User: The target is UPF0102 protein H3C38_18160 from Rhodospirillales.

Target sequence: MTAAARRRAERRGRWSETLCVWSLRLRGWRILARDFASGRGTGAGQVDIIAARWGVLAVIEVKARDTAADALAALSGRQRRRLLRGAEAFLRHRPDLAAHDLRFDLMLVTPGRWPIHVVDAWRDGG

Starting minibinder: EEVIEISSEEIAKELAKEFKKDLEEALDNEDGDRVSVELSPSEDEDDDGKYYHYTLTIKLEDANGEPIEFDNAKIKVPKQ

Predicted complex (target, then binder):
Amino acid sequence: MTAAARRRAERRGRWSETLCVWSLRLRGWRILARDFASGRGTGAGQVDIIAARWGVLAVIEVKARDTAADALAALSGRQRRRLLRGAEAFLRHRPDLAAHDLRFDLMLVTPGRWPIHVVDAWRDGG
Amino acid sequence: EEVIEISSEEIAKELAKEFKKDLEEALDNEDGDRVSVELSPSEDEDDDGKYYHYTLTIKLEDANGEPIEFDNAKIKVPKQ
């Protein structure tokens, strides 16, 4: 892979997350955090996007996949638990959000298409 | 695809400008890439003529002029 090709791929990745944020904002979501990390050694994973709308707190993972099935297959049980711990760490910083319904979503990004929001993509314990 | 409702054309245009700015900042590059975010009028009569309809189109062009065009988002604005 050439240096120019590598830079193009990196641009697409940063750009894709920004598209997801804006897709959410245009649909009335409040973006609370991007790339949230609760600190080293906590066992919590980095969360791509945390957003809120109408009493829902969505923890959103951005995946460069064409289908929800492919994205879910790439997301291990360990990764899901780390995301749950990340959500819990975020809520410790924001107890005012504790009454929100916590939900885990995916957003699928592919070149040339608007992001697809997969609501309620997995549940805790799955 | 859900149609996004925005309260006025001026707000939709401001959001499009901010969106373009954020996309340009996300590129964070010196390579001369260009982003356009266009809000274009469109026709849709499924609402008894109570809304203006728009298409929001995003394009990314690299320094060589090779474009990637995204699917459109649909926006509606009350005529009031």

Model: All structures and outcomes here come from computational prediction, and none has been measured in an experiment.

User: What does D22V do in the binder's helix?

Model: Predicted binding is weaker. The binder's Asp22 both rests against the target's Trp22 and hydrogen-bonds to it. Valine keeps the packing but has no polar side-chain atoms, so the missing hydrogen bond is a likely cause. The starting design remains the baseline.

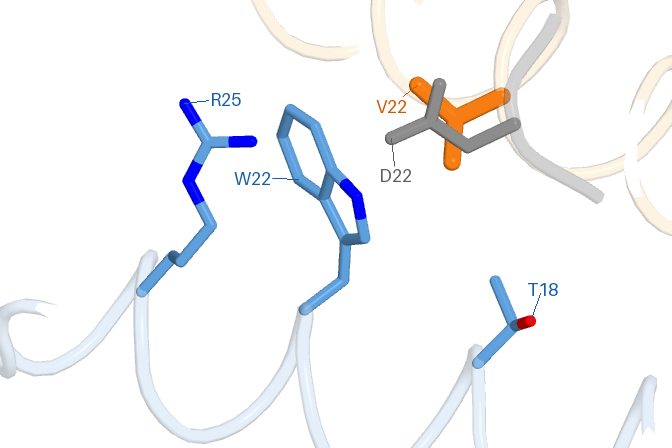
D22V is shown near the target's Thr18, Trp22 and Arg25, with the old side chain gray, the new one orange and target residues blue. These views use one predicted model apiece and draw its polar contacts as dashes; a bond that most other predictions lack is treated as absent in the text.

User: And F19Y, in the same helix?

Model: This is a predicted loss. The binder's Phe19 lies against the target's Leu19, Trp22 and Trp114, whereas tyrosine keeps only Trp22. The added hydroxyl probably fits poorly in this hydrophobic patch.

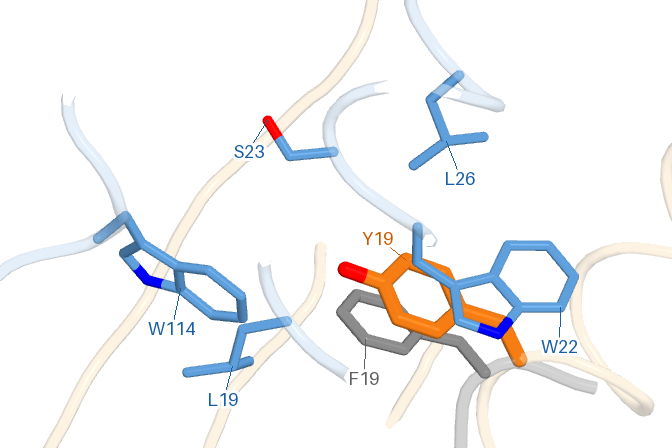
F19Y is shown with the target's Leu19, Trp22, Leu26 and Trp114.

User: What about I6Y, in a loop?

Model: Predicted affinity falls sharply. The binder's Ile6 only grazes the target's Leu26, and the mutant cannot be placed reliably on the target, so contacts offer no explanation.

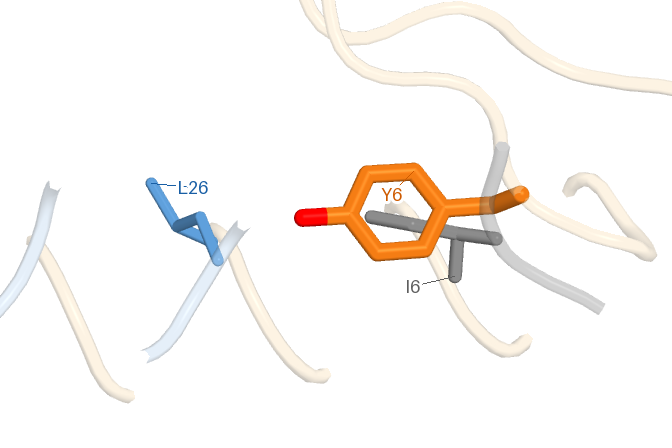
I6Y is shown beside the target's Leu26.

User: How does A73G fare in the third strand?

Model: Predicted binding is reduced. The methyl group of the binder's Ala73 meets the target's Trp114, while glycine makes no lasting contact. The binder's Leu60 and Phe70 also lose some packing, perhaps because glycine loosens the strand.

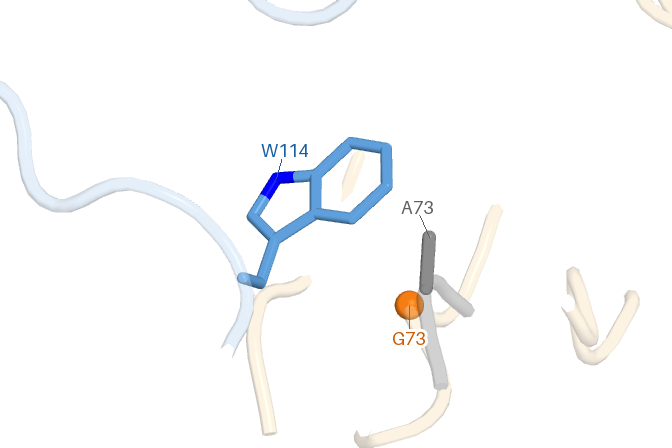
A73G is shown beside the target's Trp114.

User: What happens with L56P in the second strand?

Model: Predicted binding is about the same. Proline packs against the target's Trp114 as leucine does. Elsewhere, the binder's Ile4 leaves the target's Leu26 and Arg27 while the binder's Ile75 reaches Leu26, so the shifts may balance out. The baseline keeps Leu56.

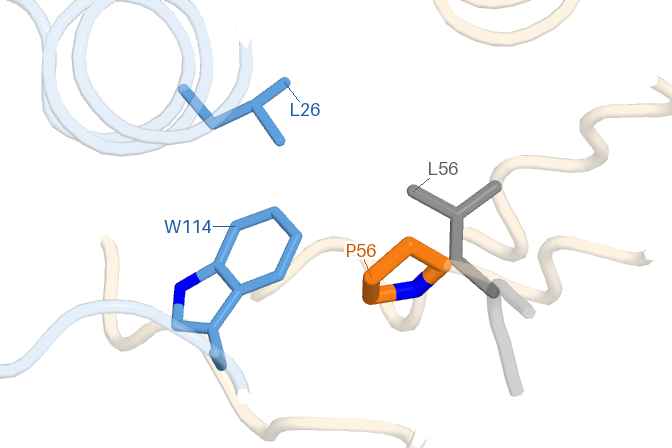
L56P is shown with the target's Leu26 and Trp114.

User: And L60V?

Model: There is no appreciable change in predicted affinity. Valine is shorter than leucine but still reaches the target's Trp15, suggesting that either hydrophobic side chain serves. The edit is not carried forward.

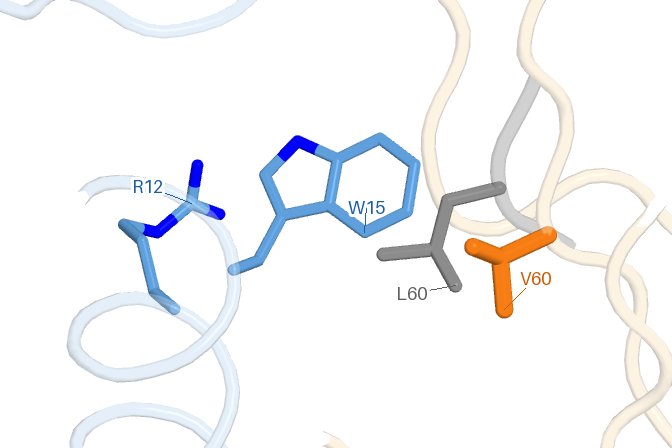
L60V is shown with the target's Arg12 and Trp15.

User: What does the loop edit D33E do?

Model: Predicted binding is stronger. Both acids form a salt bridge with the target's Arg11, and glutamate's extra methylene may let the charges meet more comfortably. The binder's Ala26 also gains packing on the target's Arg14, though its Leu56 and Phe70 lose hydrophobic contacts. This mutant becomes the baseline.

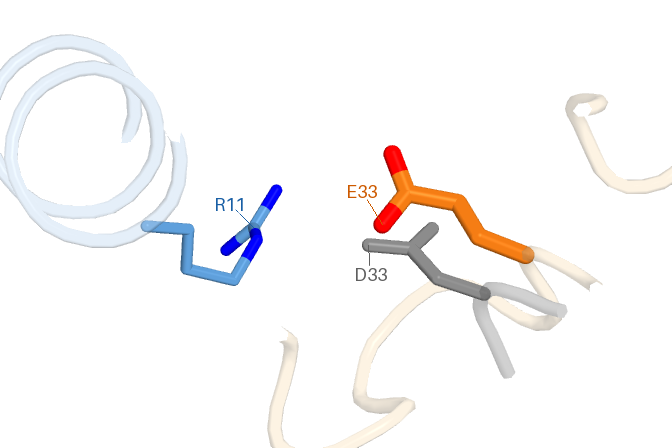
D33E is shown beside the target's Arg11.

User: How about E2K, near the binder's N-terminus?

Model: Predicted affinity falls. The binder's Glu2 only brushes the target's Arg27. Lysine packs against that arginine and the target's Trp114, but it brings two positive charges together, and their repulsion plausibly outweighs the added packing.

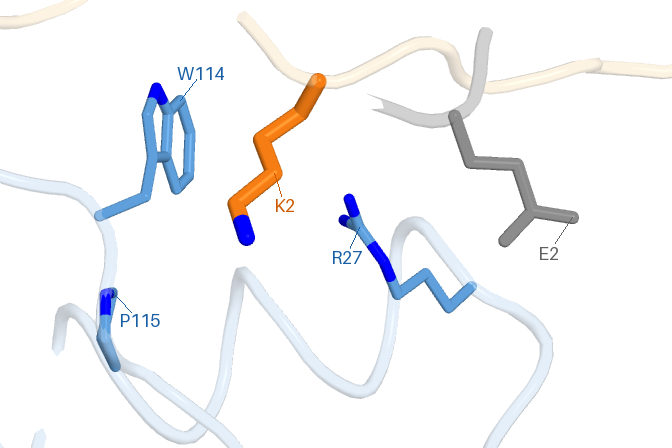
E2K is shown near the target's Arg27, Trp114 and Pro115, with the old binder laid onto the new pose.

User: What about F19T?

Model: The predicted loss is large. Threonine touches the target's Trp22 but lacks the phenyl ring's reach to Leu19 and Trp114. The salt bridge between the binder's Glu18 and the target's Arg25 also disappears. Since tyrosine loses the same hydrophobic partners, the site seems to need a side chain that is both large and nonpolar.

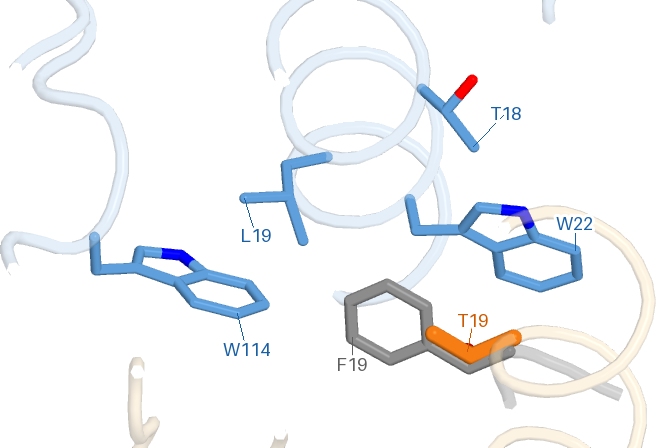
F19T is shown with the target's Thr18, Leu19, Trp22 and Trp114.

User: And E30H, in the loop after the helix?

Model: Predicted binding is essentially unchanged. Neither residue holds a consistent contact with the target. The binder's Glu33 loses its salt bridge to the target's Arg11 while its Leu56 regains the target's Trp114, so that bridge alone may not explain the gain from D33E. The baseline keeps Glu30.

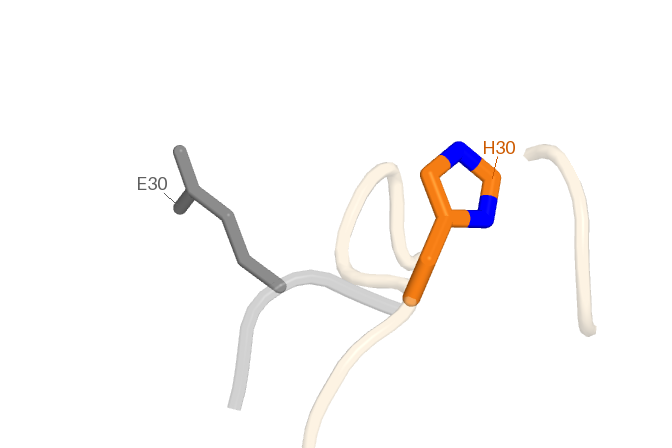
E30H is shown with the old binder laid onto the new pose and no target residue close enough to draw.

User: What does E1L do?

Model: Predicted affinity holds level. The binder's first residue has no stable partner on the target as either glutamate or leucine, which may be why its chemistry matters little. The baseline stays as it is.

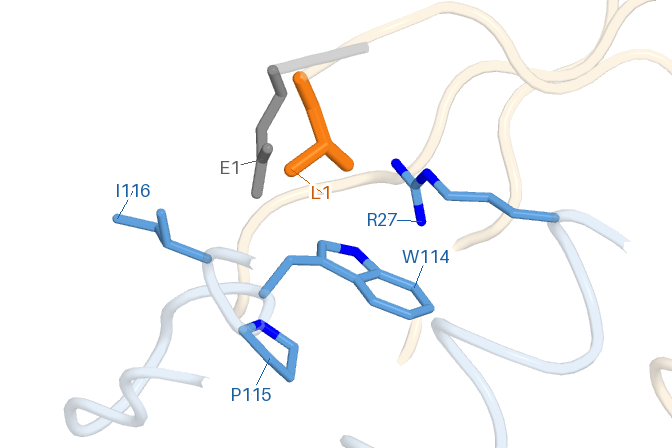
E1L is shown with the target's Arg27, Trp114, Pro115 and Ile116.

User: How does A26W fare in the helix?

Model: Predicted binding is weaker. The binder's Ala26 sits against the target's Arg14, with a backbone hydrogen bond between them. Tryptophan trades these for hydrogen bonds to the target's Arg11 and Thr18 and packing on Thr18 and Arg34. Meanwhile, the binder's Leu23 loses the target's Thr18 and its Ile58 loses the target's Trp15, so the bulky ring probably disturbs the surrounding fit.

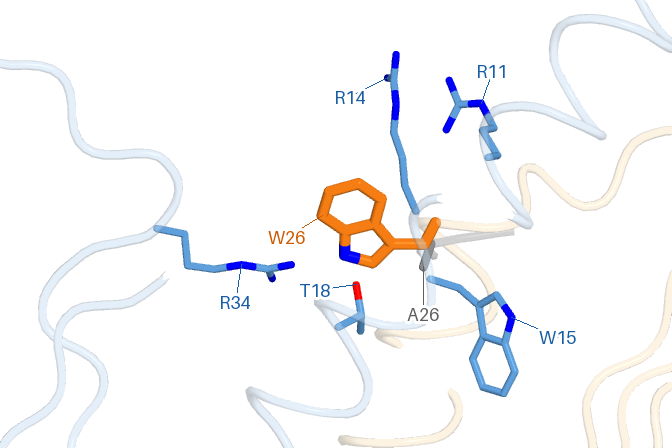
A26W is shown with the target's Arg11, Arg14, Trp15, Thr18 and Arg34.

User: And A73V?

Model: The edit is neutral for predicted binding. Valine meets the target's Trp114 just as alanine does. Together with the glycine mutant, this suggests that a small hydrophobic side chain helps here and a little more bulk adds nothing. Ala73 stays in the baseline.

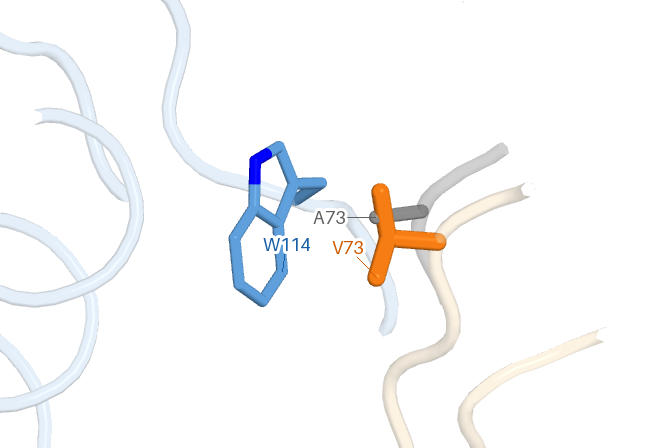
A73V is shown beside the target's Trp114.

User: What about E30D?

Model: Predicted affinity is about the same, and the edit is not kept. Like glutamate and histidine, aspartate finds no steady partner on the target from this loop position.

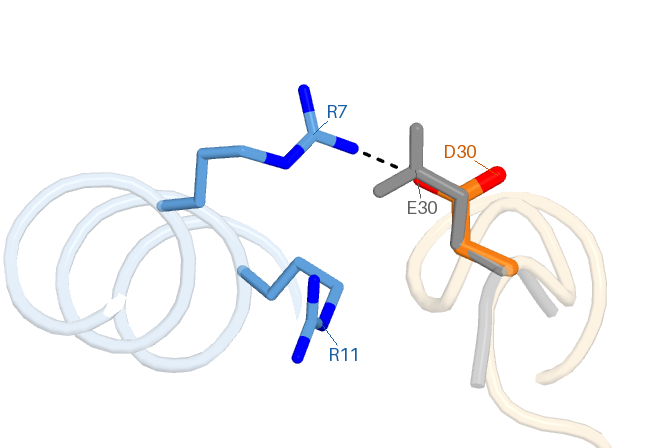
E30D is shown with the target's Arg7 and Arg11.

User: What happens with L15Y in the helix?

Model: This brings a predicted gain. Tyrosine packs against the target's Trp22 and Leu26, the same partners leucine has. Its broad ring may cover them more fully, although no new contact confirms this. The mutant, carrying D33E and L15Y, becomes the baseline.

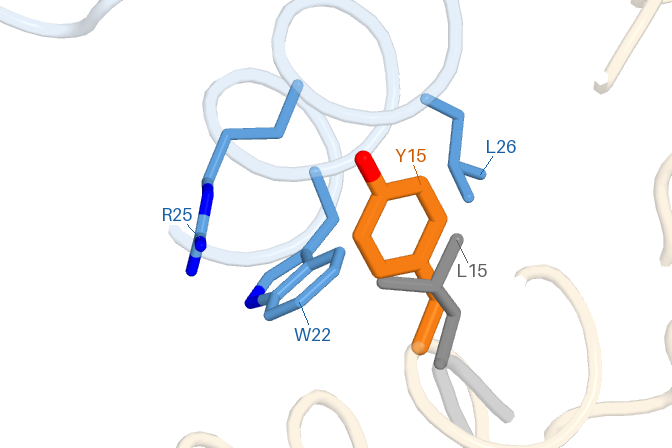
L15Y is shown with the target's Trp22, Arg25 and Leu26.

User: And I6S?

Model: Predicted binding is greatly reduced. Serine loses isoleucine's faint touch on the target's Leu26, which seems too little to explain the drop. With both a larger and a smaller replacement faring badly, Ile6 may support the binder's own fold.

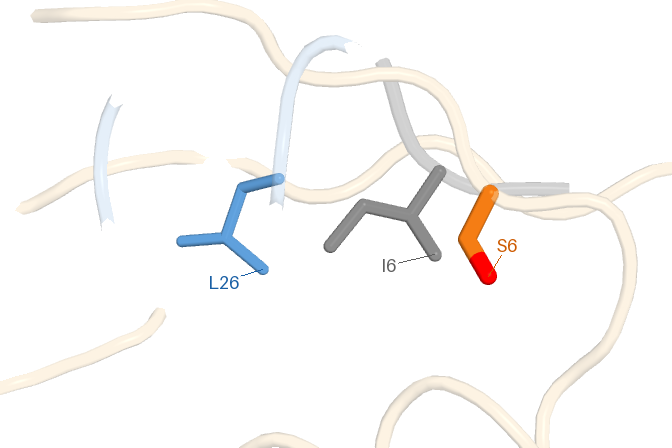
I6S is shown beside the target's Leu26.

User: How about D22F?

Model: Predicted affinity falls steeply. In this baseline, the binder's Asp22 forms a salt bridge with the target's Arg25 as well as its hydrogen bond and packing with the target's Trp22. The mutant has no trustworthy modelled pose, but phenylalanine, like valine, can supply neither polar interaction, and its bulk may add to the cost.

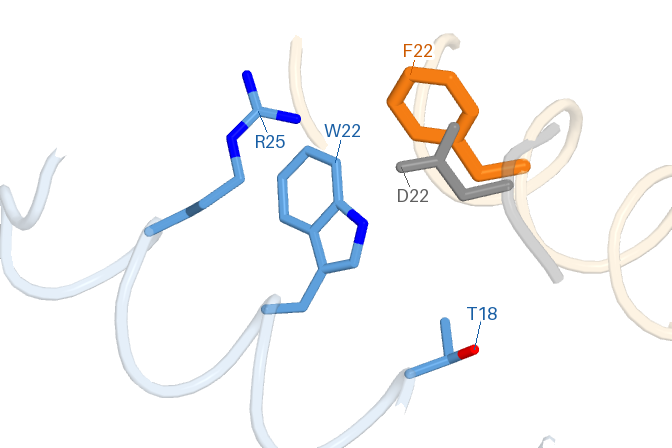
D22F is shown near the target's Thr18, Trp22 and Arg25, with the mutant laid onto the earlier design's pose.

User: What does F19T do now that the binder has Tyr15?

Model: Again there is a large predicted loss. Threonine gives up the target's Leu19 and Trp114 and scarcely reaches its Trp22, and the binder's Glu18 once more loses its bridge to the target's Arg25. The nearby tyrosine apparently cannot stand in for the phenyl ring.

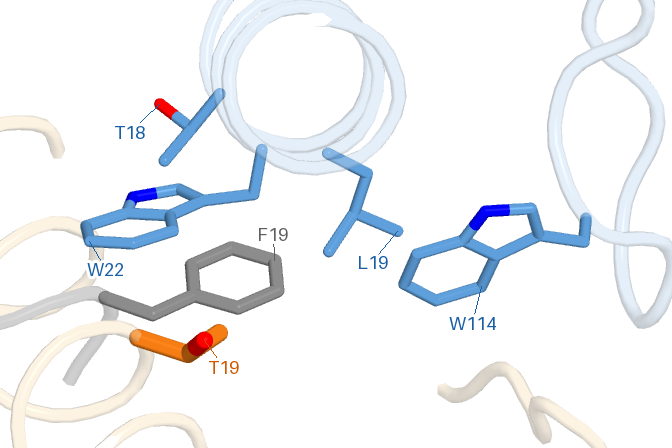
F19T is shown with the target's Thr18, Leu19, Trp22 and Trp114.

User: And F70E, in the third strand?

Model: Predicted binding is improved. In the baseline, Phe70 has little contact beyond a light touch on the target's Gly112, and glutamate does no more, so direct contacts don't explain the gain. Elsewhere, the binder's Asp31 gains a salt bridge to the target's Arg11 while its Leu27 stops packing there, and its Glu69 shifts its packing from the target's Trp15 to Pro111. Extra negative charge may suit this arginine-rich surface. This mutant becomes the baseline.

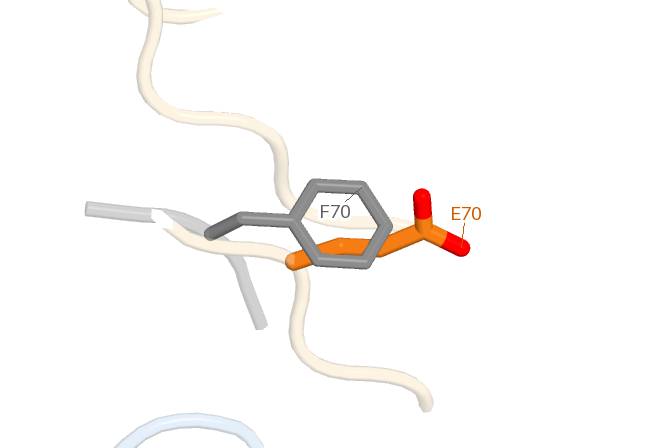
F70E is shown with no target residue close enough to draw.

User: Which design is best overall?

Model: The one combining L15Y, D33E and F70E. Its predicted binding is much stronger than the starting design's, and its interface is modelled with confidence.

Final sequence: EEVIEISSEEIAKEYAKEFKKDLEEALDNEDGERVSVELSPSEDEDDDGKYYHYTLTIKLEDANGEPIEEDNAKIKVPKQ

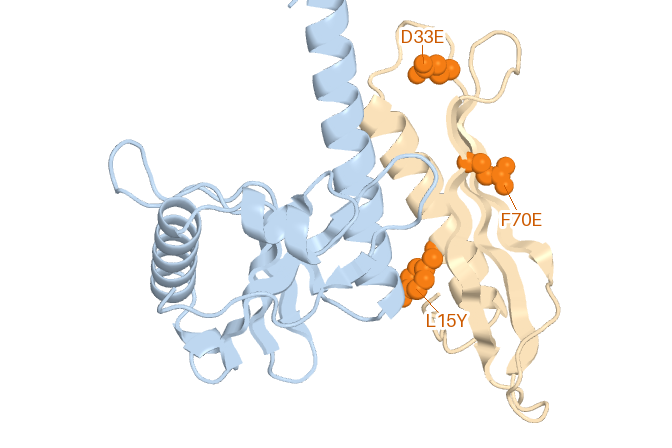
The final complex is shown with the target pale blue, the binder pale orange and the side chains that differ from the start as orange spheres.

User: What does this target want from a binder?

Model: The predictions favor hydrophobic cover for its tryptophans, bordered by acids that face its arginines. On the binder's helix, that means phenylalanine at 19 against the target's Leu19, Trp22 and Trp114, and tyrosine at 15 over the target's Trp22 and Leu26. Aspartate suits binder position 22, where it hydrogen-bonds to the target's Trp22, and alanine suits binder position 26, beside the target's Arg14.

The target's Trp15 is covered by the binder's Leu23, Leu27, Val35, Ile58 and Leu60, of which only the last is tested, and it tolerates valine. The target's Trp114 also meets the binder's Ile58 and position 73, where alanine or valine serves.

Around this core, the binder's Glu2 pairs with the target's Arg27, Glu18 with Arg25, Asp31 and Glu33 with Arg11, and Glu69 with Arg12. Glutamate is also favored at binder position 70, while positions 1 and 30 accept the substitutions tried.

In the binder, the predictions argue against a positive charge at 2, tyrosine or threonine at 19, a hydrophobic residue at 22, a bulky ring at 26 and glycine at 73. They also favor leaving Ile6 in place, however little of the target it touches.